# Ribosome recycling factor and a nanobody: learning an interface one variant at a time

The target is a ribosome recycling factor domain-containing protein from Ochrophyta.

Target sequence: MTVEERMENSVSALSNSLSTLRTGRASPAILDRVMVSYYGADTPLNSLATVSVSSAQQLTIQPFDKGSSGDIEKAIIESDLGLTPNNSGDLIRINIPSLTEERRKEMVKLCKSMGEEAKVSVRNARRDGVDKVKKLEKAKDISEDQKKDGEESMQKLADGYVKKVDDICKKKEEDVLKV

Starting nanobody, with both chains numbered sequentially from their first residue: QVQLVESGGGLVQAGGSLRLSCAASGRTFSLSTMGWFRQAPGKEREIVGAIFDIFDSTYYADSVRGRVTISRDYAQNTVYLQMNSLKPEDTAVYYCAAKGRGVGGRISNQDTFPYWGQGTQVTVSS

Here is the predicted structure of the unmutated complex.
Amino acid sequence: MTVEERMENSVSALSNSLSTLRTGRASPAILDRVMVSYYGADTPLNSLATVSVSSAQQLTIQPFDKGSSGDIEKAIIESDLGLTPNNSGDLIRINIPSLTEERRKEMVKLCKSMGEEAKVSVRNARRDGVDKVKKLEKAKDISEDQKKDGEESMQKLADGYVKKVDDICKKKEEDVLKV
Amino acid sequence: QVQLVESGGGLVQAGGSLRLSCAASGRTFSLSTMGWFRQAPGKEREIVGAIFDIFDSTYYADSVRGRVTISRDYAQNTVYLQMNSLKPEDTAVYYCAAKGRGVGGRISNQDTFPYWGQGTQVTVSS
């Protein structure tokens, strides 16, 4: 795996980890993994209902089969989402509570920690690449000028990926703090 | 590394109350769903309840609903299980557990909790 590929993987892993942080705003994606016991079989909620955002803090679920609304409600209650559905018979509404200031602060702290870990991974990839270039020059497989060029290229690459990390984290922190 | 340490277990008479604590160390679990599980002699481990990573909502198993309360202290990184009106059938080893990242699945599914304490014994005498 090249040094650049390792750095890119570090940034991709950061993006994936940050995507698991919920902002307290309604999104249909919140329910993507909910499985409903429907006629004795675990069935994705998305196959049984339309999920829509009716406001920034509310999801609405419209079952295709009105007879399934109780099963859908039960699946949401028993899930690990911590959400409370309100079932009107033909329609299920979910209110997404607002994040407290304390929880927003903790999420920002976690974003910063994740960013720092990603930067460490980027810097480790640079260090390993620099070590390889130094070994090649010591073995006379490359010139001292080629070693210097390699070290400079790896530093430039690392600086670019560190900036990507900072930008991704800043965007997530702003999103978390948005009321 | 993450460590969860339960405390507060012991012997209590039926009808009594007991408060269990779960202190998390190694990192902050204020953003994690925390569960309480129990295992009675000869039985499978079962969920007692959970406090969720979103807004401190709670879930309680039917067998304990109305008798237990789960709460969280963010400053102390501690989760509590308050148990009232205890019965002999509540006798079990009680475990604190924490979820990793991820959304989906049943809250009662212990396999989705990667972090566990060592447990604390609660014995309810008649």

Every structure and every outcome below comes from a structure prediction model; no binding has been measured in an assay.

1. The first variant carries S30D in CDR1 and G104Y and G105K in CDR3. It ranks far lower than the starting design, which remains the current lead. In the lead, S30 sits lightly against the target's R103 and E106, while G104 and G105 both use their backbones to hydrogen-bond with the target's D80. The model finds no reliable placement for the mutated binder, so there are no new contacts to compare. One plausible contributor is the negative charge of D30 close to the target's acidic E106, but the three mutations came together and their effects can't be separated.

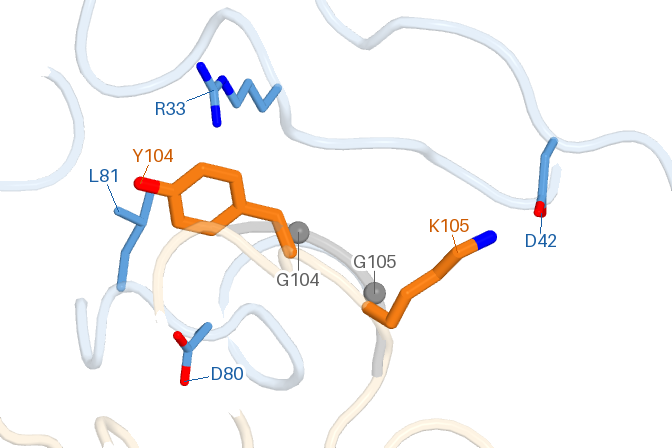
Close-up of G104Y and G105K, with the old side chains in gray, the new ones in orange and the target's R33, D42, D80 and L81 in blue. In every panel, a dashed line is a polar contact in that particular model; a bond that most other predictions lack is treated as absent in the text.

2. Next come S30R in CDR1, D53V in CDR2 and K99R in CDR3, made together. The combination is predicted to be neutral, and the starting design stays the current lead. The binder shifts on the target, and contacts are traded. R30 forms a salt bridge with the target's E117, R27 does the same, and F29 now rests against S113 and M114. In exchange, V53 loses the salt bridge D53 made with the target's R22, though its backbone still hydrogen-bonds to R103. R99 gives up K99's salt bridge with D80 and sits loosely by E78 and S79, and L31 loses E106, M107 and L110. Gains and losses may roughly cancel, but the variant can't say what each mutation contributes.

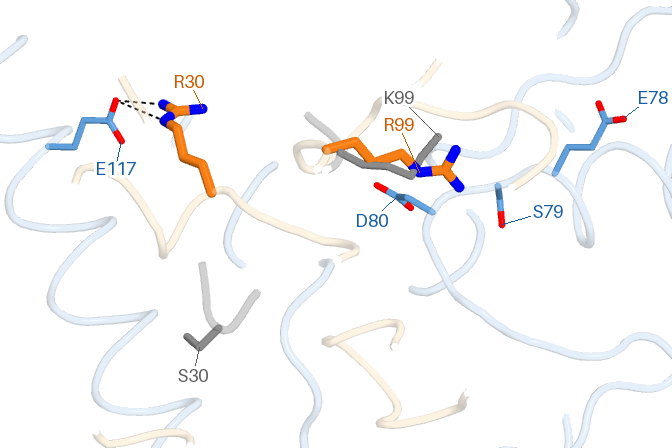
Close-up of S30R and K99R, with the old binder laid onto the new pose and the target's E78, S79, D80 and E117 shown.

3. Y59F, in CDR2, is a single mutation that removes one hydroxyl group. Its predicted effect is neutral, and the lead doesn't change. Y59 lies lightly against the target's I77, and F59 does the same. Since I77 is purely hydrophobic, the likely reading is that the tyrosine's hydroxyl adds little here, while the aromatic ring is kept in both versions.

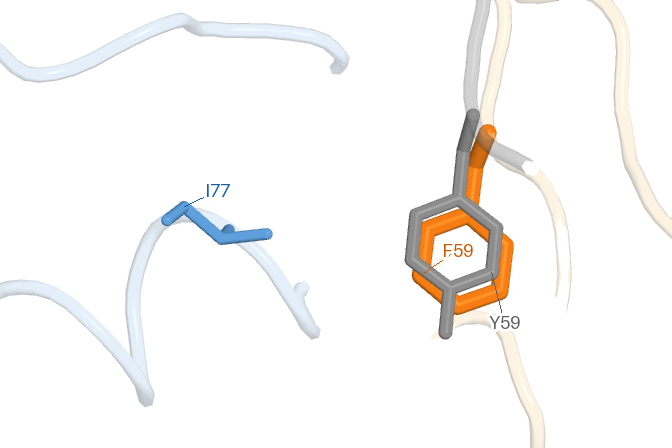
Close-up of Y59F beside the target's I77.

4. S30R now appears alone, in CDR1 of the starting design. This variant ranks higher and becomes the current lead, so R30 is carried forward. Where S30 had only light contact with the target's R103 and E106, R30 forms a salt bridge with E106 and lies against it, and its backbone hydrogen-bonds to R103. Elsewhere, the binder's D56 gains a salt bridge with R103, while F55 loses its contact with I96. A long, positively charged side chain facing an acidic residue is a reasonable explanation for the gain.

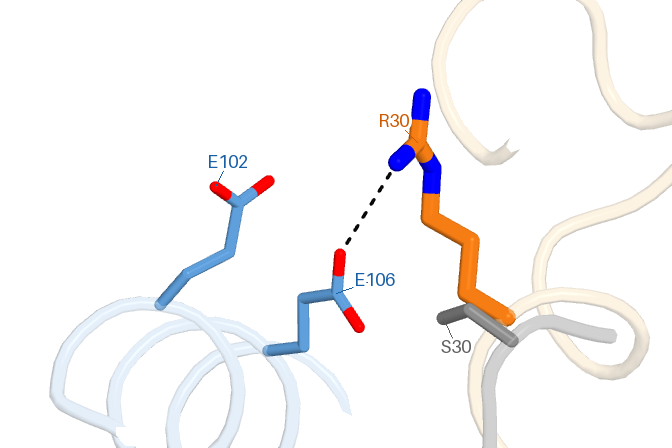
Close-up of S30R with the target's E102 and E106.

5. Three mutations are added to that lead: F29E and S32Q in CDR1, and R101Y in CDR3. Together they are predicted to be strongly beneficial; the variant ranks far higher and becomes the current lead, with all three carried forward. R101 had touched only the target's T20, whereas Y101 reaches S17, L21, L110 and M114. S32 had no lasting contact, but Q32 hydrogen-bonds to both the backbone and the side chain of T20. E29 makes only slight contact with L110. Nearby, R27 gains a salt bridge with E117, and R30 leaves E106 and hydrogen-bonds to S113 instead. The aromatic Y101 probably suits this largely hydrophobic patch better than a charged arginine, but the trial doesn't isolate it from the other two mutations.

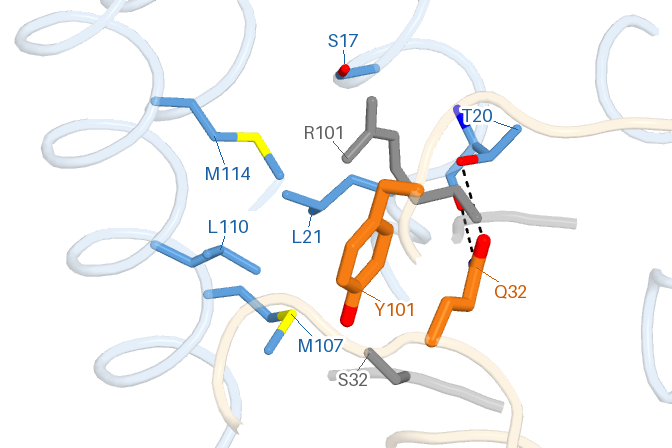
Close-up of R101Y and S32Q with the target's S17, T20, L21, M107, L110 and M114.

6. This variant combines R27N in CDR1, F52L in CDR2 and Y101P in CDR3. It ranks lower, and the lead stays as it was. N27 remains near the target's E117 but can't form the salt bridge R27 made. L52 keeps G82 and loses D80 and L81. P101 touches only T20, where Y101 had covered S17, L21, L110 and M114. R30 also loses its contacts with S113. New contacts from Y59 to E78, and from the backbones of V103 and G104 to D80, don't make up the difference. All three replacements are smaller than the originals, which may leave the target less well covered, but no single one can be blamed.

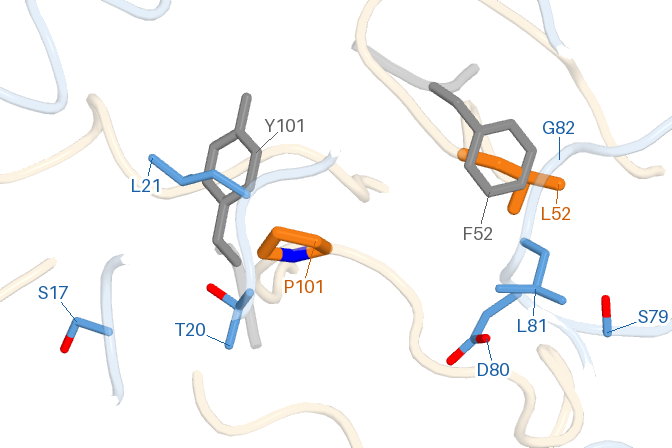
Close-up of Y101P and F52L with the target's S17, T20, L21, S79, D80, L81 and G82.

7. F52Q changes CDR2 alone. The predicted effect is strongly negative, and F52 is retained in the lead. F52 lies across the target's D80, L81 and G82; Q52 instead makes a hydrogen bond to D80. T33 also gains a hydrogen bond to D80, and Y59 gains contact with E78, while Q32 loses its bond to the backbone of T20. More polar contacts, then, don't bring a better rank. The likely cost is the phenylalanine's broad hydrophobic surface, which glutamine doesn't replace.

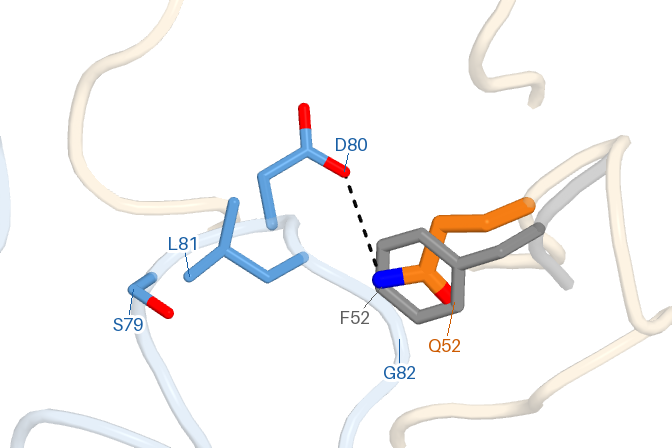
Close-up of F52Q with the target's S79, D80, L81 and G82.

8. Y101F, in CDR3, removes only a hydroxyl group. The variant ranks lower, so Y101 stays in the current lead. Both side chains touch the same four target residues: S17, L21, L110 and M114. The contacts therefore don't explain the drop. Because the hydroxyl is the only chemical difference, it presumably matters at this position, but how it does so isn't visible in the model.

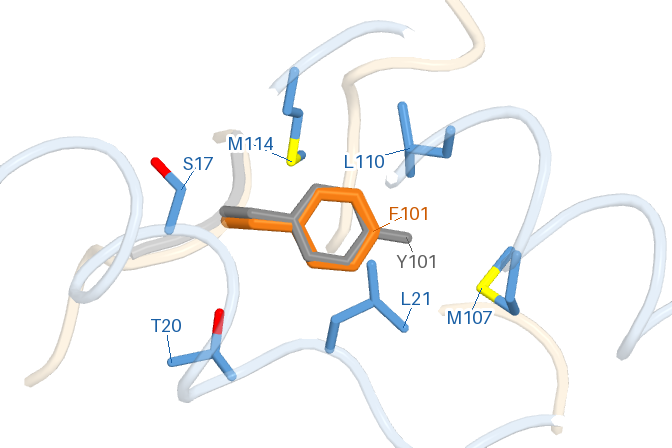
Close-up of Y101F with the target's S17, T20, L21, M107, L110 and M114.

9. Y59E returns to the CDR2 position beside the target's I77. It is predicted to be strongly deleterious, and the lead keeps its tyrosine. Y59 rests against I77; with E59 the model no longer places the binder reliably, so no replacement contacts can be described. Glutamate brings a negative charge to a hydrophobic neighbor, with the acidic E78 next in sequence, which offers a plausible reason for the loss. It also fits the neutral result for Y59F, which kept the ring and added no charge.

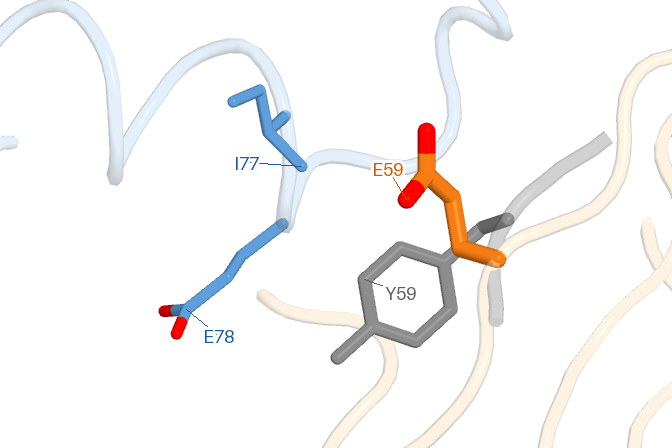
Close-up of Y59E with the target's I77 and E78.

10. F55Q in CDR2 is joined by G102S and I107R in CDR3. This variant ranks far lower, and none of its mutations is carried forward. In the lead, F55 touches the target's R22, P97 and L99. The backbone of G102 hydrogen-bonds to N16, T20 and R33, and I107 pairs backbone to backbone with E78 while its side chain lies against E78 and D80. The model gives no dependable placement for the mutated binder. Swapping phenylalanine for polar glutamine beside P97 and L99 may be part of the problem, but the individual contributions remain unknown.

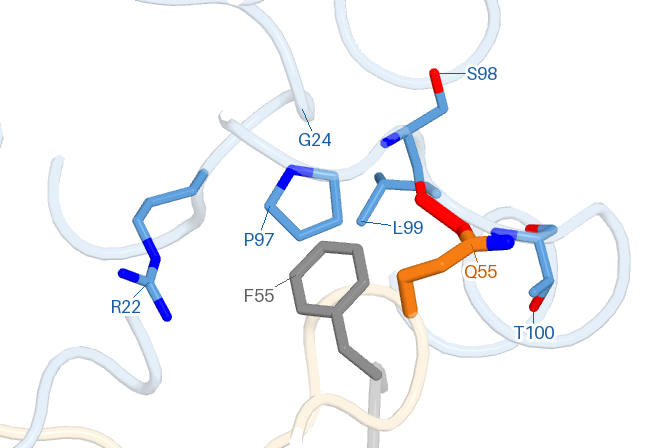
Close-up of F55Q with the target's R22, G24, P97, S98, L99 and T100.

11. F55L tests the same CDR2 position by itself. The variant ranks lower, leaving F55 in the current lead. L55 keeps contact with the target's P97 but loses R22 and L99. Elsewhere, Q32 no longer hydrogen-bonds to the side chain of T20, and I54 loses R103. Leucine is hydrophobic too, so hydrophobicity alone doesn't seem to be enough; the larger, aromatic phenylalanine probably covers this patch better.

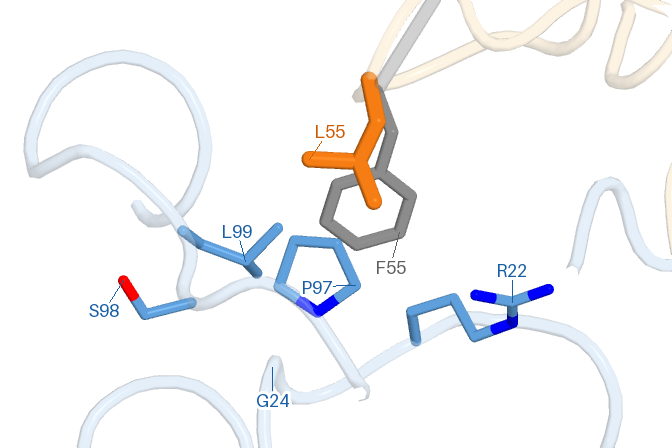
Close-up of F55L with the target's R22, G24, P97, S98 and L99.

12. Here R30W in CDR1 is combined with G102S and G104I in CDR3. The predicted effect is strongly negative, and the lead is unchanged. R30 had bonded to S113, touched M114 and formed a salt bridge with E117. W30 lies against L110 and E117 but has no positive charge to pair with that acid, a likely loss. S102 lacks the backbone hydrogen bonds G102 made to N16, T20 and R33. I104 gains contact with T20 and R33, yet Q32 loses both its hydrogen bonds to T20. The three effects can't be untangled.

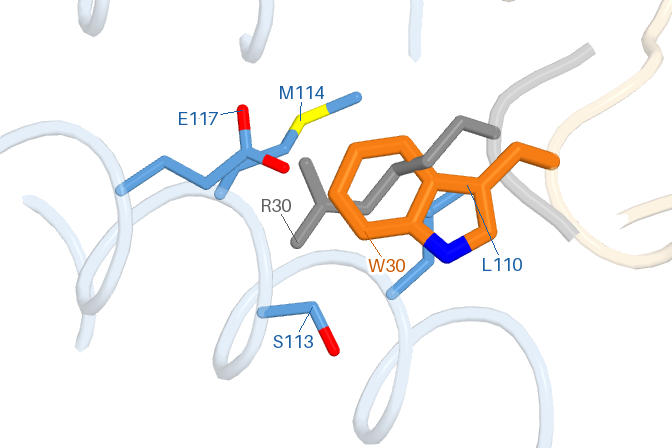
Close-up of R30W with the target's L110, S113, M114 and E117.

13. R27L is a single CDR1 mutation. It ranks far lower, so R27 stays. The arginine's salt bridge with the target's E117 disappears, and L27 finds no lasting contact of its own. R30 rearranges as well, giving up S113 for a salt bridge with E106 and contact with L110, while F55 gains M107. These new contacts don't compensate in the prediction. An uncharged leucine can't answer the acidic E117, which is the simplest explanation.

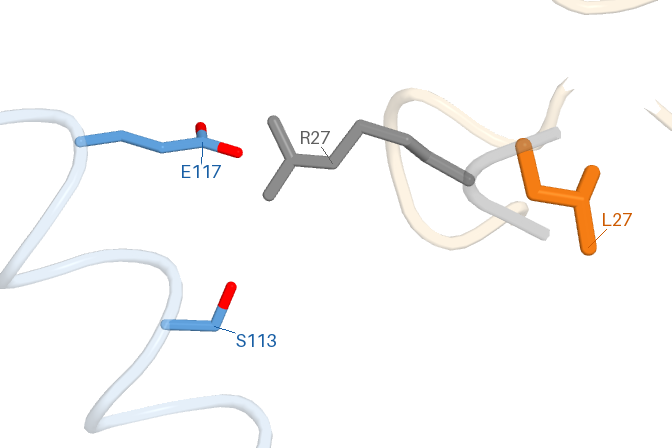
Close-up of R27L with the target's S113 and E117.

14. F55Q and S57H in CDR2 are made together with G102Q in CDR3. The variant is predicted to be strongly deleterious, and the lead holds. Q55 keeps P97 but loses R22 and L99. H57 exchanges S57's hydrogen bond to the backbone of G82 for contact with G82 and a hydrogen bond to T84. Q102 loses the backbone bonds to N16, T20 and R33 and only skims D80. R30 also lets go of S113 and M114, despite scattered gains by I54, Y101 and V103. Lost aromatic surface at position 55 may contribute, but the trial doesn't apportion the damage.

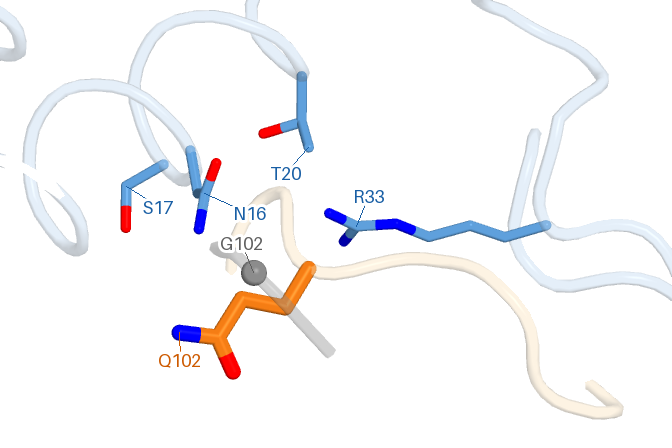
Close-up of G102Q with the target's N16, S17, T20 and R33.

15. S57M isolates the CDR2 serine. It ranks far lower, and S57 is kept. The serine's side chain hydrogen-bonds to the backbone of the target's G82; M57 touches G82 without that bond. I54 gains R22 but loses R103 and M107, F55 gains S98, and Q32 loses its bond to the side chain of T20. Methionine is bulkier and nonpolar, so it probably can't stand in for a small side chain that forms a hydrogen bond.

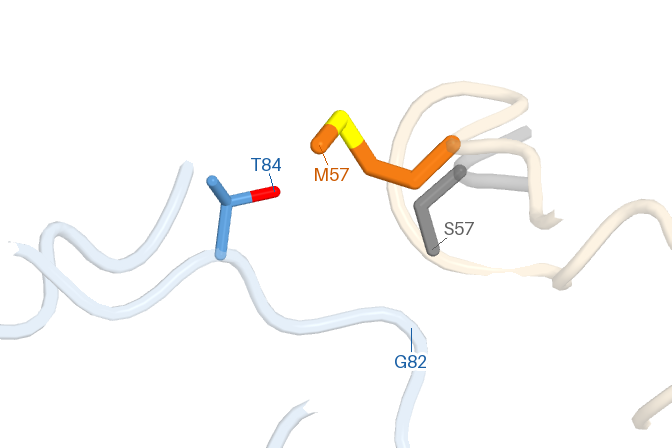
Close-up of S57M with the target's G82 and T84.

The overall best is therefore the variant from the fifth trial, which carries F29E, S30R, S32Q and R101Y and ranks far higher than the starting design.

Final sequence: QVQLVESGGGLVQAGGSLRLSCAASGRTERLQTMGWFRQAPGKEREIVGAIFDIFDSTYYADSVRGRVTISRDYAQNTVYLQMNSLKPEDTAVYYCAAKGYGVGGRISNQDTFPYWGQGTQVTVSS

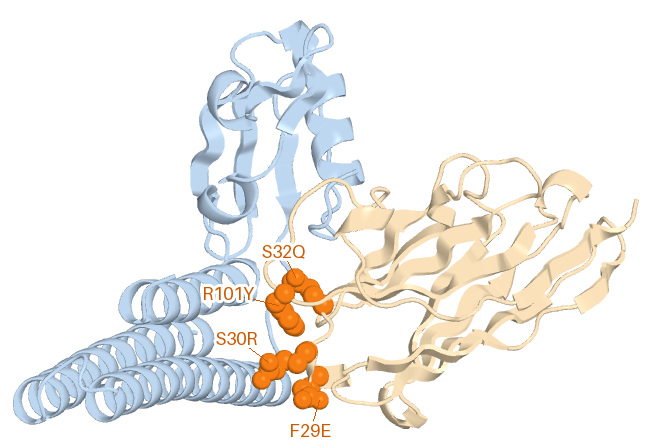
The whole final complex, with the target in pale blue, the binder in pale orange and the side chains that differ from the start as orange spheres.

**What this target wants from a binder**

The predictions favor positive charge in CDR1, facing the target's acidic helix residues E106 and E117. Arginine at 30 helps on its own, and replacing R27 with leucine is costly. Aspartate or tryptophan at 30 appears only in poorly ranked combinations, so the case against them is weaker.

CDR2 calls for aromatic side chains at 52 and 55. F52 covers D80, L81 and G82, and F55 covers R22, P97 and L99. Glutamine at 52 is costly by itself, as is leucine at 55, though less so. Position 59 accepts tyrosine or phenylalanine against I77, but not glutamate. Position 57 favors a small serine that can hydrogen-bond to G82's backbone; methionine does not replace it.

In CDR3, tyrosine at 101 suits the patch formed by S17, L21, L110 and M114, and even phenylalanine ranks lower. The glycines at 102, 104 and 105 are best left alone, since every variant that changes them falls far behind, but always alongside other mutations. The same caution applies to I107.

The predictions advise against trading aromatic surface for polar groups, placing negative charge beside I77, or giving up the arginine that pairs with E117. They also warn that new contacts elsewhere often fail to repay the loss of these.